# Comparing antibody variants against a bacterial regulatory protein

The target is a two-component system regulatory protein from Oceanospirillales. The site is near its N-terminus, where a helix carrying both hydrophobic and charged side chains runs beside a strand and part of a second helix.

Target sequence: MTKVLLVDDQTIVLLGIAKLLEVSGDIDVLAMLSSGEACIEYLSEHPLPDVILLDIHMPEMNGIDVLKKINKSYTAPVIFLTTFDDEYLCQQAEELGAKGLLKKNIGLEQLLASILKVAAGGHLFPANTPKNISKMTAREDLIARSLVQGKTNKEIAAVHHLSPGTVRNYASNLFEKLGVRNRAEAVVKLKERGLF

The binder is an antibody Fv, made of a heavy and a light variable domain.

Starting design: VH: QVQLQESGPGLVKPSETLSLTCTVSGFKKGIHLYHWVRQAPGKGLEWLGVILEDGITEYNTPFTSRLTISVDTSKNQFSLKLSSVTAADTAVYYCARSQTTTLEHWGQGTLVTVSS VL: EIVLTQSPDFQSVTPKEKVTITCRASQSEGFGLHWYQQKPDQSPKLLIKHVSRLQSGIPSRFSGSGSGTDFTLTINSLEAEDAATYYCQQYGLFRYTFGQGTKLEIK

The two are predicted to dock like this:
Amino acid sequence: MTKVLLVDDQTIVLLGIAKLLEVSGDIDVLAMLSSGEACIEYLSEHPLPDVILLDIHMPEMNGIDVLKKINKSYTAPVIFLTTFDDEYLCQQAEELGAKGLLKKNIGLEQLLASILKVAAGGHLFPANTPKNISKMTAREDLIARSLVQGKTNKEIAAVHHLSPGTVRNYASNLFEKLGVRNRAEAVVKLKERGLF
Amino acid sequence: QVQLQESGPGLVKPSETLSLTCTVSGFKKGIHLYHWVRQAPGKGLEWLGVILEDGITEYNTPFTSRLTISVDTSKNQFSLKLSSVTAADTAVYYCARSQTTTLEHWGQGTLVTVSS
Amino acid sequence: EIVLTQSPDFQSVTPKEKVTITCRASQSEGFGLHWYQQKPDQSPKLLIKHVSRLQSGIPSRFSGSGSGTDFTLTINSLEAEDAATYYCQQYGLFRYTFGQGTKLEIK
């Protein structure tokens, strides 16, 4: 029996996944945990699971934060679950040492196969994909945070001691990296990633 | 080593509220489901409802207007209130726990008689 | 709502006989089905989970089978200690349903 830990802030998601996994006969769900904090506490008090299924979008401590804390003390394999699947999240997950990233609407058979593969020491990322997706610079990250908060370029300039023209140039570069045409699309894209 | 124990009055008058508490030893971290199940004398098991530690509840349809299940995680207890009882509510009442699908841990049950 | 109908309601059986109990679900959308044994004056005990998986400590004379809406509990060589009432159980996301029970008595 492969031992699995489920971490998601939505109780309905926890119950649905756990019930489906246990029908397979190959999975033992050790616990359903509703927060990143609960996950860290569980790991400090119990033997390690074979796989952790970890939601990215959680309040307070998101799945990325949880993985970073896990990596400080443990070698437990993590598969992220996400509502949105894009190349940026996949690259970030792999760089942080996760073993895969899956959409929550994945079929049961694919989910089972993924869990069993990771439990056996494998991973779910493409073996031959170079990671050439541009990361946000520190300045672009600052602009992205301000855009999601609804600040104008003038407001961003004032808060961060920049000229409005400089803010406009950073925003243009950010839009290009996000693959969007305008501010409204950028805000939508940034909110979909859930990192801001 | 999860153990469950029902407690409450064994006799309730018609039209009054039946009130029971289940004390759970060995609460574990994580989401679990806490159930009330009853069994009238000589009859089968009847699932009444469930509560989770976060307060989410679901009740069996015939009981939705009369049943309230509550939880107090600080006391490791969950409770049942069934209002407007009749003789038909005379039964052994069990509390039980499941992690996902099976009711693996049961209390010993407590008989509640509804009588004048 | 899933309704579980067991058959028979009652059976008087001789030791060493093969006993078959059926459970029919009103809908085919079920997850796995579980079986419980309840001896007189005791709490129910999990016997078989997910149609056919014996719980730890349950004798191999018990077996389960079925799919869709039709499920069967089999006792291949009845022993006197198997006199009990047997329940099937199914579940949705939050809702749980028991069959009405099948009582086995020893002749």
């Amino acid at each position: 029996m492969t031992k699995v830990l489920l971490v998601d802030d939505q109780t309905i998601v926890l119950l649905g996944i756990a019930k489906l996994l246990e029908v397979s006969g190959d999975i033992d769900v050790l616990a359903m945990l509703s927060s990143g904090e609960a996950c860290i506490e569980y790991l400090s008090e119990h033997p390690l699971p074979d796989v952790i299924l970890l939601d990215i979008h959680m309040p307070e401590m998101n799945g990325i934060d949880v993985l970073k804390k896990i990596n400080k003390s443990y070698t437990a394999p993590v598969i992220f679950l996400t509502t949105f699947d894009d190349e940026y999240l996949c690259q970030q997950a792999e760089e942080l040492g996760a073993k895969g990233l899956l959409k929550k609407n994945i079929g049961l058979e694919q989910l089972l196969a993924s869990i069993l593969k990771v439990a056996a020491g494998g991973h779910l990322f493409p073996a031959n994909t170079p990671k050439n997706i541009s990361k946000m610079t520190a300045r672009e990250d600052l602009i992205a945070r301000s855009l999601v908060q609804g600040k104008t370029n003038k407001e961003i300039a004032a808060v961060h001691h920049l000229s409005p023209g400089t803010v406009r140039n950073y925003a243009s570069n950010l839009f290009e990296k996000l693959g969007v045409r305008n501010r409204a699309e950028a805000v939508v894209k940034l909110k979909e990633r859930g990192l801001f | 080593q999860v153990q469950l124990q029902e407690s409450g009055p064994g006799l309730v008058k018609p039209s009054e509220t039946l009130s029971l508490t289940c004390t759970v030893s060995g609460f574990k971290k994580g989401i679990h489901l806490y159930h009330w199940v009853r069994q009238a004398p000589g009859k089968g098991l009847e699932w009444l409802g469930v509560i989770l530690e976060d307060g989410i509840t679901e009740y069996n349809t015939p009981f939705t207007s009369r049943l309230t299940i509550s939880v107090d995680t600080s006391k490791n207890q969950f409770s049942l209130k069934l209002s407007s009882v009749t003789a038909a509510d005379t039964a052994v009442y069990y509390c039980a726990r499941s992690q996902t699908t099976t009711l693996e841990h049961w209390g010993q049950g407590t008989l509640v008689t509804v009588s004048s | 709502e899933i309704v579980l109908t067991q058959s028979p309601d009652f059976q008087s059986v001789t030791p060493k006989e093969k006993v078959t109990i059926t459970c029919r679900a009103s809908q085919s959308e079920g997850f796995g089905l579980h079986w419980y044994q309840q001896k007189p004056d005791q709490s129910p005990k999990l016997l078989i989970k997910h149609v056919s998986r014996l719980q730890s400590g349950i004798p191999s004379r018990f077996s389960g089978s079925g799919s869709g809406t039709d499920f069967t509990l089999t006792i291949n060589s009845l022993e006197a200690e198997d006199a009990a009432t047997y329940y099937c159980q199914q579940y949705g996301l939050f809702r749980y349903t028991f069959g009405q029970g099948t009582k086995l008595e020893i002749k």

Residues are numbered sequentially along each chain, not by an antibody scheme. Each design makes one or more swaps in the parent, meaning the best design so far. All structures and outcomes here are computed, and none has been tested in the lab.

## 1. Light Gly32Phe

Is light Gly32Phe predicted to bind more strongly than the parent, or more weakly?

Prediction: Far more weakly.

Light Gly32, in CDR-L1, makes no consistent contact with the target, yet with phenylalanine there the antibody cannot be placed reliably. The ring may crowd the interface or distort the loop, but there are no contacts to settle it. The starting design remains the parent.

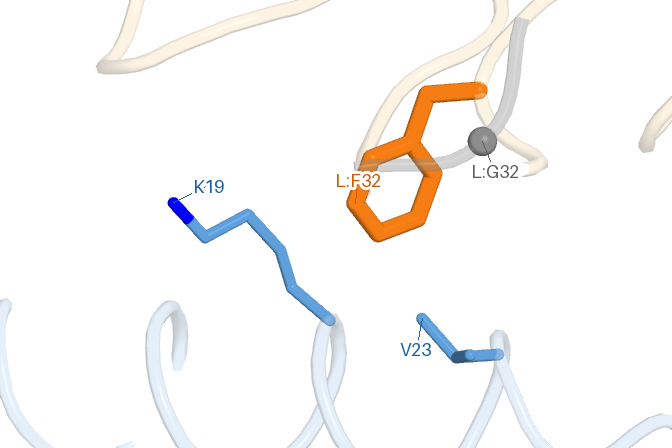
Light Gly32Phe, with the old residue in gray, the new side chain in orange, and target Lys19 and Val23 in blue. In every panel, a dashed line is a polar contact in that particular model; a bond that most other predictions lack is treated as absent in the text.

## 2. Heavy Thr100Val

Is heavy Thr100Val predicted to improve on the parent?

Prediction: No, the two are roughly equal.

In CDR-H3, heavy Thr100 hydrogen-bonds to target Glu22 and rests against it and Met32. Valine, similar in shape but with no hydroxyl, loses the bond and nestles among target Ala18, Lys19, Glu22 and Val29. The wider packing plausibly offsets the loss. The parent keeps threonine.

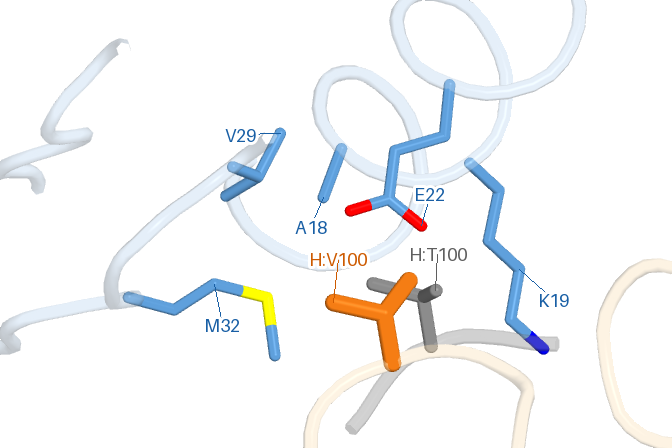
Heavy Thr100Val with target Ala18, Lys19, Glu22, Val29 and Met32.

## 3. Heavy Ile31Tyr

What's the binding verdict on heavy Ile31Tyr?

Prediction: Unfavorable, with much weaker binding expected.

Heavy Ile31, in CDR-H1, lies against target Met32, and their backbones share a hydrogen bond. With tyrosine, no trustworthy arrangement of the complex emerges. Backbone pairing needs a close approach, which the larger ring may prevent. Isoleucine stays.

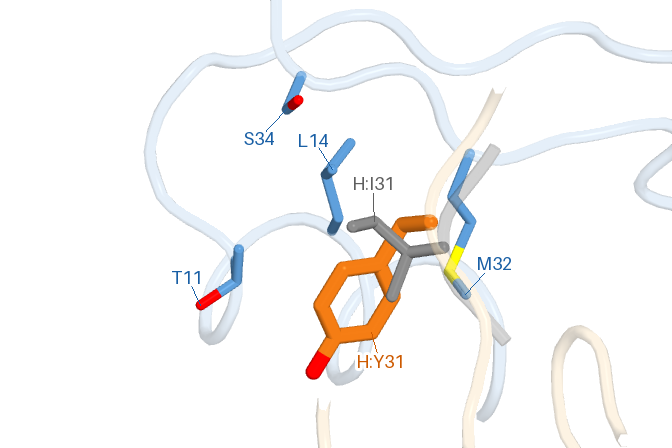
Heavy Ile31Tyr with target Thr11, Leu14, Met32 and Ser34.

## 4. Heavy Gln99Ala

Which better describes heavy Gln99Ala: a stronger predicted binder than the parent, or a weaker one?

Prediction: Neither; it is equivalent.

Heavy Gln99, in CDR-H3, hydrogen-bonds to the backbone of target Val29. Alanine gives that up and only grazes target Met32. The bond seems to be worth little by itself, perhaps because water serves both partners about as well. The parent is unchanged.

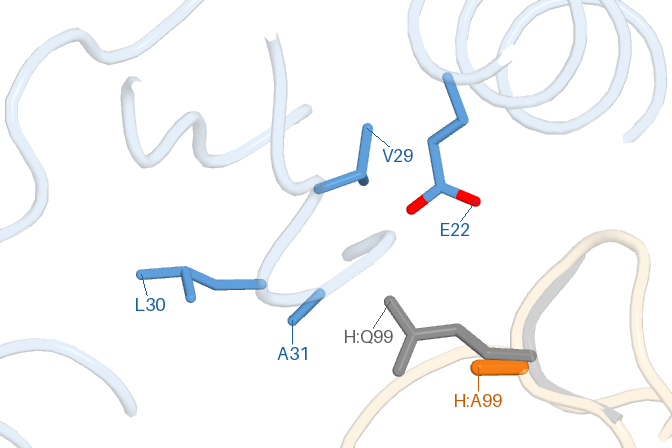
Heavy Gln99Ala with target Glu22, Val29, Leu30 and Ala31.

## 5. Heavy Gln99Lys

Does heavy Gln99Lys come out ahead of the parent?

Prediction: Yes, it is an improvement.

Lysine keeps glutamine's hydrogen bond to the target Val29 backbone and adds a salt bridge to target Asp28. Light Arg53 also comes into contact with target Gly25. Reaching an acid with a long, positively charged side chain is a likely source of the gain. This design becomes the parent.

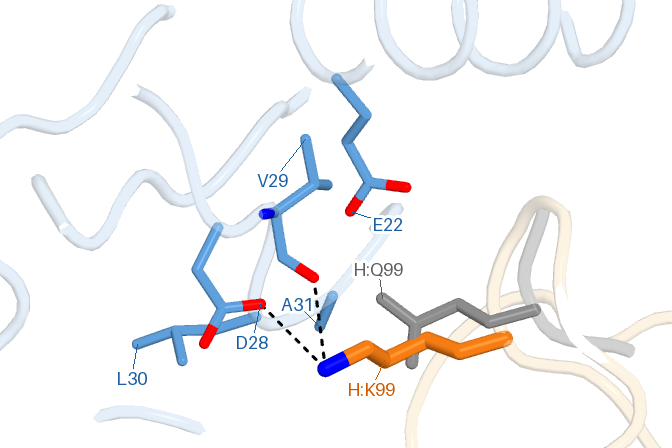
Heavy Gln99Lys with target Glu22, Asp28, Val29, Leu30 and Ala31.

## 6. Heavy Lys99Phe

What's the verdict on heavy Lys99Phe?

Prediction: Favorable, with stronger computed binding.

The salt bridge to target Asp28 and the bond to Val29 both go, as does the contact between light Arg53 and target Gly25. Instead, the ring lies across target Val29, Ala31 and Met32. Covering this hydrophobic stretch of strand appears to be worth more than lysine's polar contacts. Heavy Phe99 is carried forward.

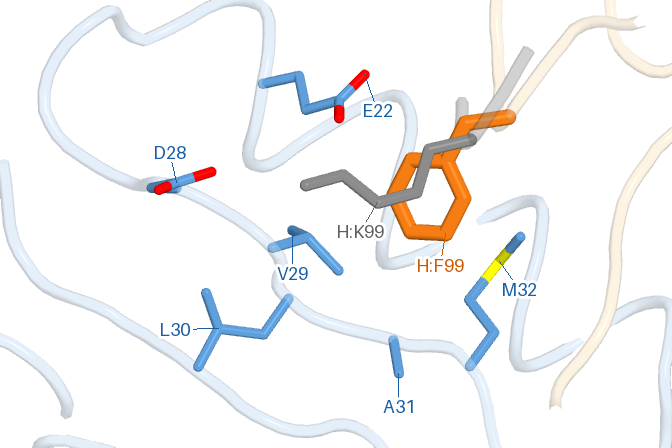
Heavy Lys99Phe with target Glu22, Asp28, Val29, Leu30, Ala31 and Met32.

## 7. Light Phe94Leu

Is light Phe94Leu modelled as a stronger binder than the parent, or a weaker one?

Prediction: A stronger binder.

In the parent, light Phe94 of CDR-L3 leans on target Leu15. Leucine meets target Ile12 instead, while heavy Ile31 gains contact with target Thr11 and heavy Ile56 with target Ile12. A smaller hydrophobic side chain may let this end of the helix settle closer to the heavy chain. Light Leu94 joins the parent.

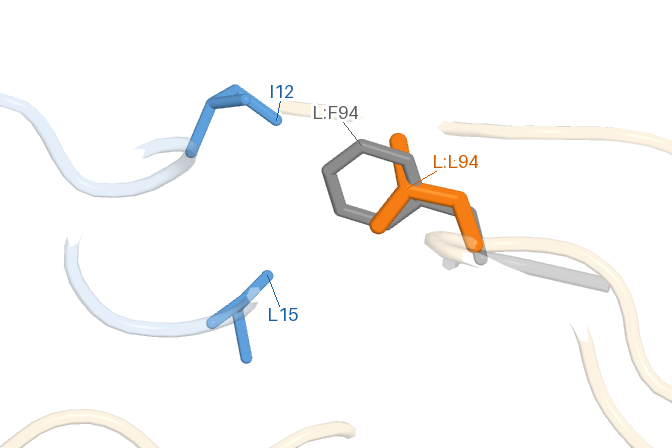
Light Phe94Leu with target Ile12 and Leu15.

## 8. Heavy Thr100Val/light Tyr91Glu

Is heavy Thr100Val/light Tyr91Glu expected to improve on the parent?

Prediction: Yes, the pair is an improvement.

Heavy Val100 again trades a hydrogen bond for packing against target Ala18, Lys19, Glu22 and Val29. In CDR-L3, light Glu91 keeps tyrosine's contact with target Lys19 and adds a salt bridge to it. Nearby, heavy Thr101 now touches and hydrogen-bonds to target Glu22, heavy Phe99 reaches target Leu30, and light Leu93 leaves target Ile12.

The valine alone was neutral in an earlier parent, which hints that the salt bridge matters, but this design cannot divide the credit. Both swaps are kept.

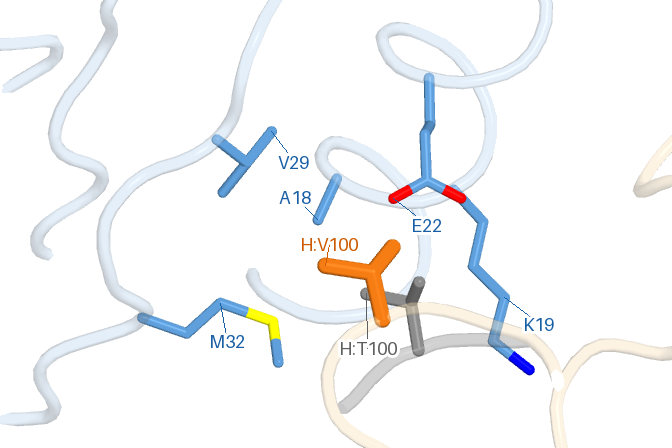
The heavy Thr100Val swap with target Ala18, Lys19, Glu22, Val29 and Met32.

## 9. Light Tyr96Asp

How does binding fare with light Tyr96Asp?

Prediction: No real change is expected.

Light Tyr96, in CDR-L3, hydrogen-bonds to target Lys19. Aspartate has a complementary charge but is probably too short, and finds no lasting partner. Heavy Thr101 loses target Lys19 and Glu22, while the heavy Val100 backbone and light Leu93 make new contacts with that lysine, which may compensate. Tyrosine stays.

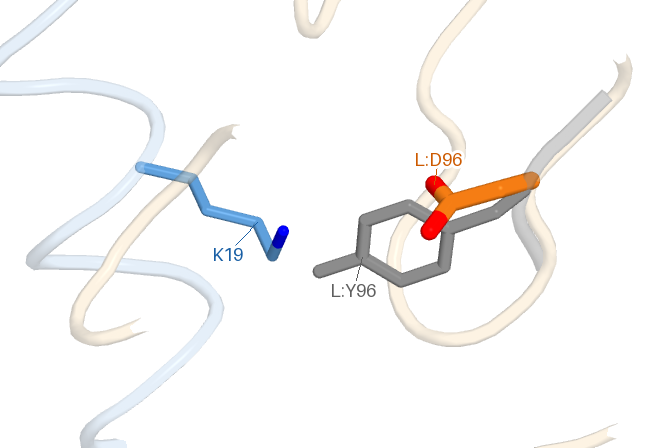
Light Tyr96Asp with target Lys19.

## 10. Heavy Lys29Ser

Does heavy Lys29Ser strengthen or weaken predicted binding?

Prediction: Neither; it matches the parent.

Heavy Lys29, in CDR-H1, forms salt bridges with target Glu41 and Glu45. Serine instead touches target Tyr42 and hydrogen-bonds to target His46. Either the new contacts replace the old, or the bridges add little, as is common for charges exposed to water. The swap is not kept.

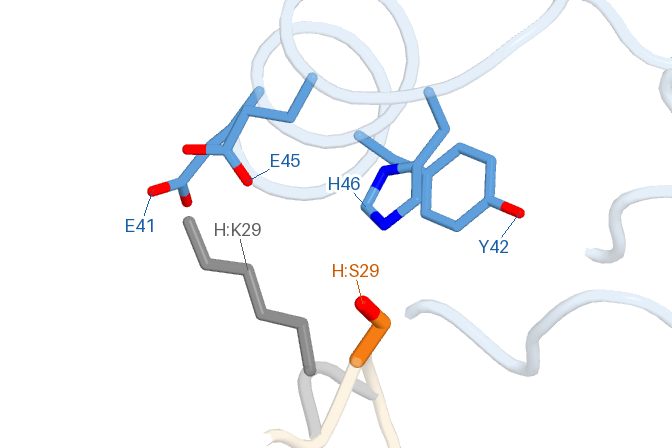
Heavy Lys29Ser with target Glu41, Tyr42, Glu45 and His46.

## 11. Light Phe31Lys

Is light Phe31Lys predicted to be a step up from the parent?

Prediction: No, it is about level.

Light Phe31, in CDR-L1, sits against target Lys19 and Leu20, whereas lysine holds no stable contact. Other contacts shift: heavy Leu52 replaces heavy Ile56 at target Thr11, for example, and the heavy Val100 backbone bonds to target Lys19. The interface seems able to adjust to losing the ring. The parent stands.

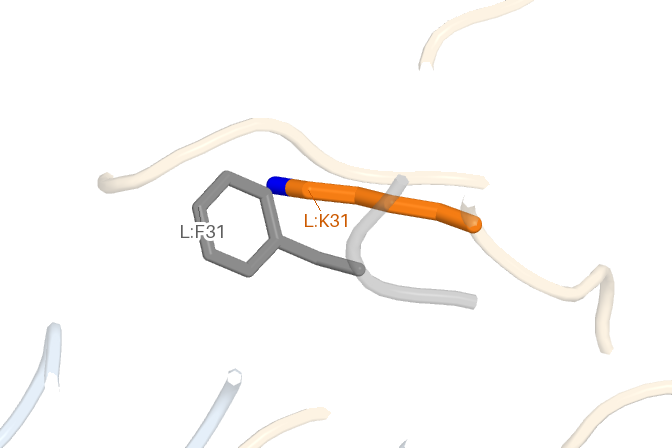
Light Phe31Lys, with the old binder laid onto the new pose and no target residue near enough to draw.

## 12. Heavy Gly30Leu

What's the binding verdict on heavy Gly30Leu?

Prediction: Indifferent, with little computed change.

Heavy Gly30, in CDR-H1, only brushes target Met32 and Leu33. Leucine reaches target Tyr42, but heavy Ile31 loses its backbone bond to target Met32, and heavy Thr101 its packing against target Glu22. The gain and losses may cancel. Glycine is retained.

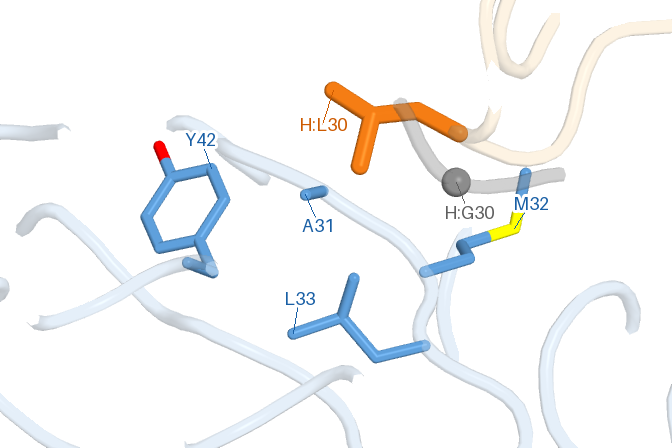
Heavy Gly30Leu with target Ala31, Met32, Leu33 and Tyr42.

## 13. Heavy Lys29Asn

Should we expect heavy Lys29Asn to bind more tightly than the parent, or less?

Prediction: Neither; the two are comparable.

Asparagine replaces the salt bridges to target Glu41 and Glu45 with a hydrogen bond to Glu41. Together with the serine design, this suggests that the position does not need a positive charge, despite the acids facing it. The parent keeps lysine.

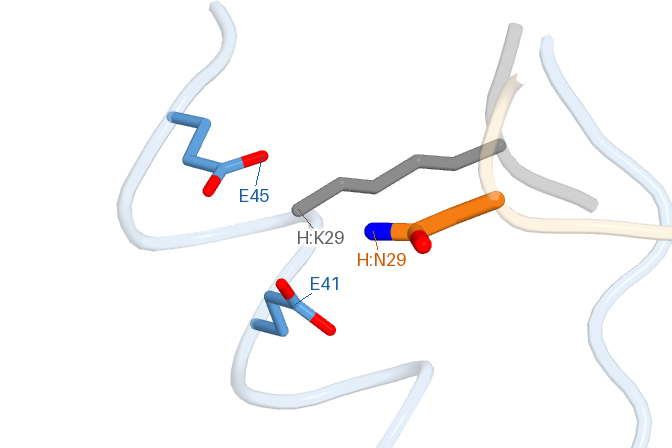
Heavy Lys29Asn with target Glu41 and Glu45.

## 14. Light Gly30Glu

Does light Gly30Glu improve on the parent?

Prediction: No, it is roughly equal.

Light Gly30, in CDR-L1, skims target Leu20 and Val23, and glutamate does no more. Neither hydrophobic residue offers its charge a partner. Elsewhere, heavy Val100 gains target Met32, while heavy Lys29 loses its bridge to target Glu45 and heavy Thr101 loses some packing. The swap is set aside.

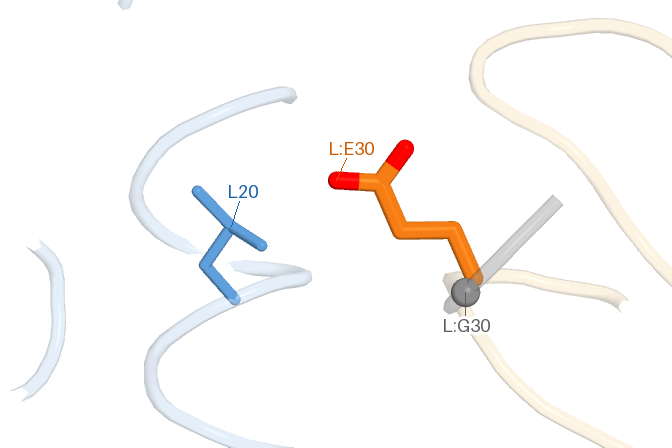
Light Gly30Glu with target Leu20.

## 15. Light Gly30Met

What does light Gly30Met do for binding?

Prediction: Modelled binding hardly changes.

Methionine turns glycine's glancing approach into real contact with target Leu20. Heavy Val100 again gains target Met32, and heavy Thr101 stops packing against target Glu22. The hydrophobic match brings no clear benefit, possibly because it lies at the rim of the interface. Glycine stays.

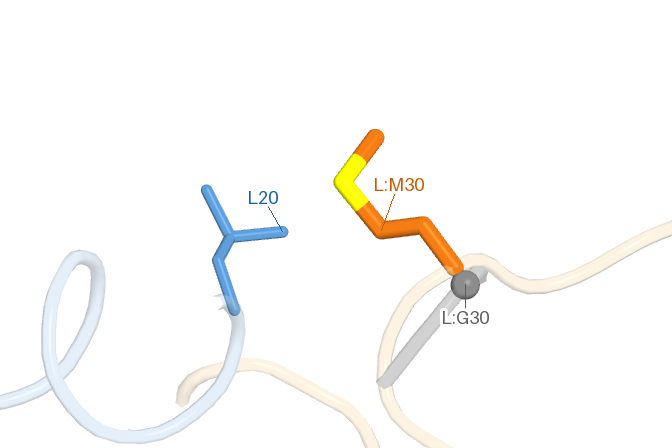
Light Gly30Met with target Leu20.

## 16. Light Glu91Phe

Is light Glu91Phe a stronger or a weaker predicted binder than the parent?

Prediction: A weaker one.

Phenylalanine still touches target Lys19 but cannot form glutamate's salt bridge. Heavy Thr101 also loses its contacts with target Lys19 and Glu22, including the hydrogen bond. Since only one residue changes, this supports the idea that the acid helps, both directly and perhaps by organizing its neighbors. Light Glu91 is retained.

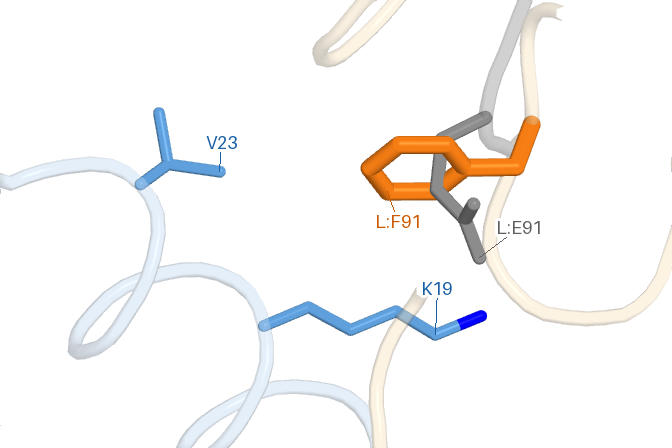
Light Glu91Phe with target Lys19 and Val23.

## The best design

Design 8 is the best of the series and is predicted to bind far better than the start, with a confidently modelled interface. It carries heavy Gln99Phe/Thr100Val and light Tyr91Glu/Phe94Leu.

Final design: VH: QVQLQESGPGLVKPSETLSLTCTVSGFKKGIHLYHWVRQAPGKGLEWLGVILEDGITEYNTPFTSRLTISVDTSKNQFSLKLSSVTAADTAVYYCARSFVTTLEHWGQGTLVTVSS VL: EIVLTQSPDFQSVTPKEKVTITCRASQSEGFGLHWYQQKPDQSPKLLIKHVSRLQSGIPSRFSGSGSGTDFTLTINSLEAEDAATYYCQQEGLLRYTFGQGTKLEIK

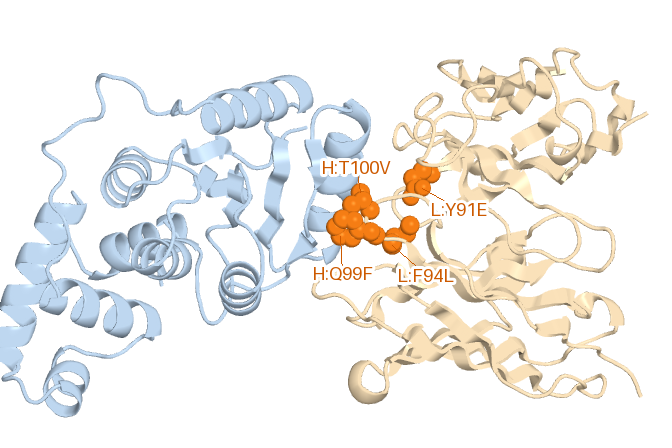
The whole final complex, with the target in pale blue, the binder in pale orange, and side chains that differ from the start as orange spheres.

## What this target wants

The predictions favor hydrophobic cover for the target strand from Val29 to Met32. At heavy position 99, phenylalanine does best, lysine comes next, and glutamine and alanine trail together. Beside it, heavy position 100 accepts a small branched residue, threonine or valine. Near target Ile12, light position 94 does better with leucine than with phenylalanine.

They also favor an acid at light position 91, paired with target Lys19. In the final model, that lysine also bonds to light Tyr96 and the backbones of light Gly92 and Leu93. Target Glu22 is met by heavy Thr101 and light Lys49 and His50, although no swap tests those three directly.

Heavy positions 29 and 30 and light positions 30, 31 and 96 tolerate the swaps tried without improving, so a new contact is not enough reason to keep a swap. The changes to avoid are phenylalanine in place of light Glu91 and, above all, bulky rings at light position 32 and heavy position 31, where the predictions strongly favor glycine and isoleucine, respectively.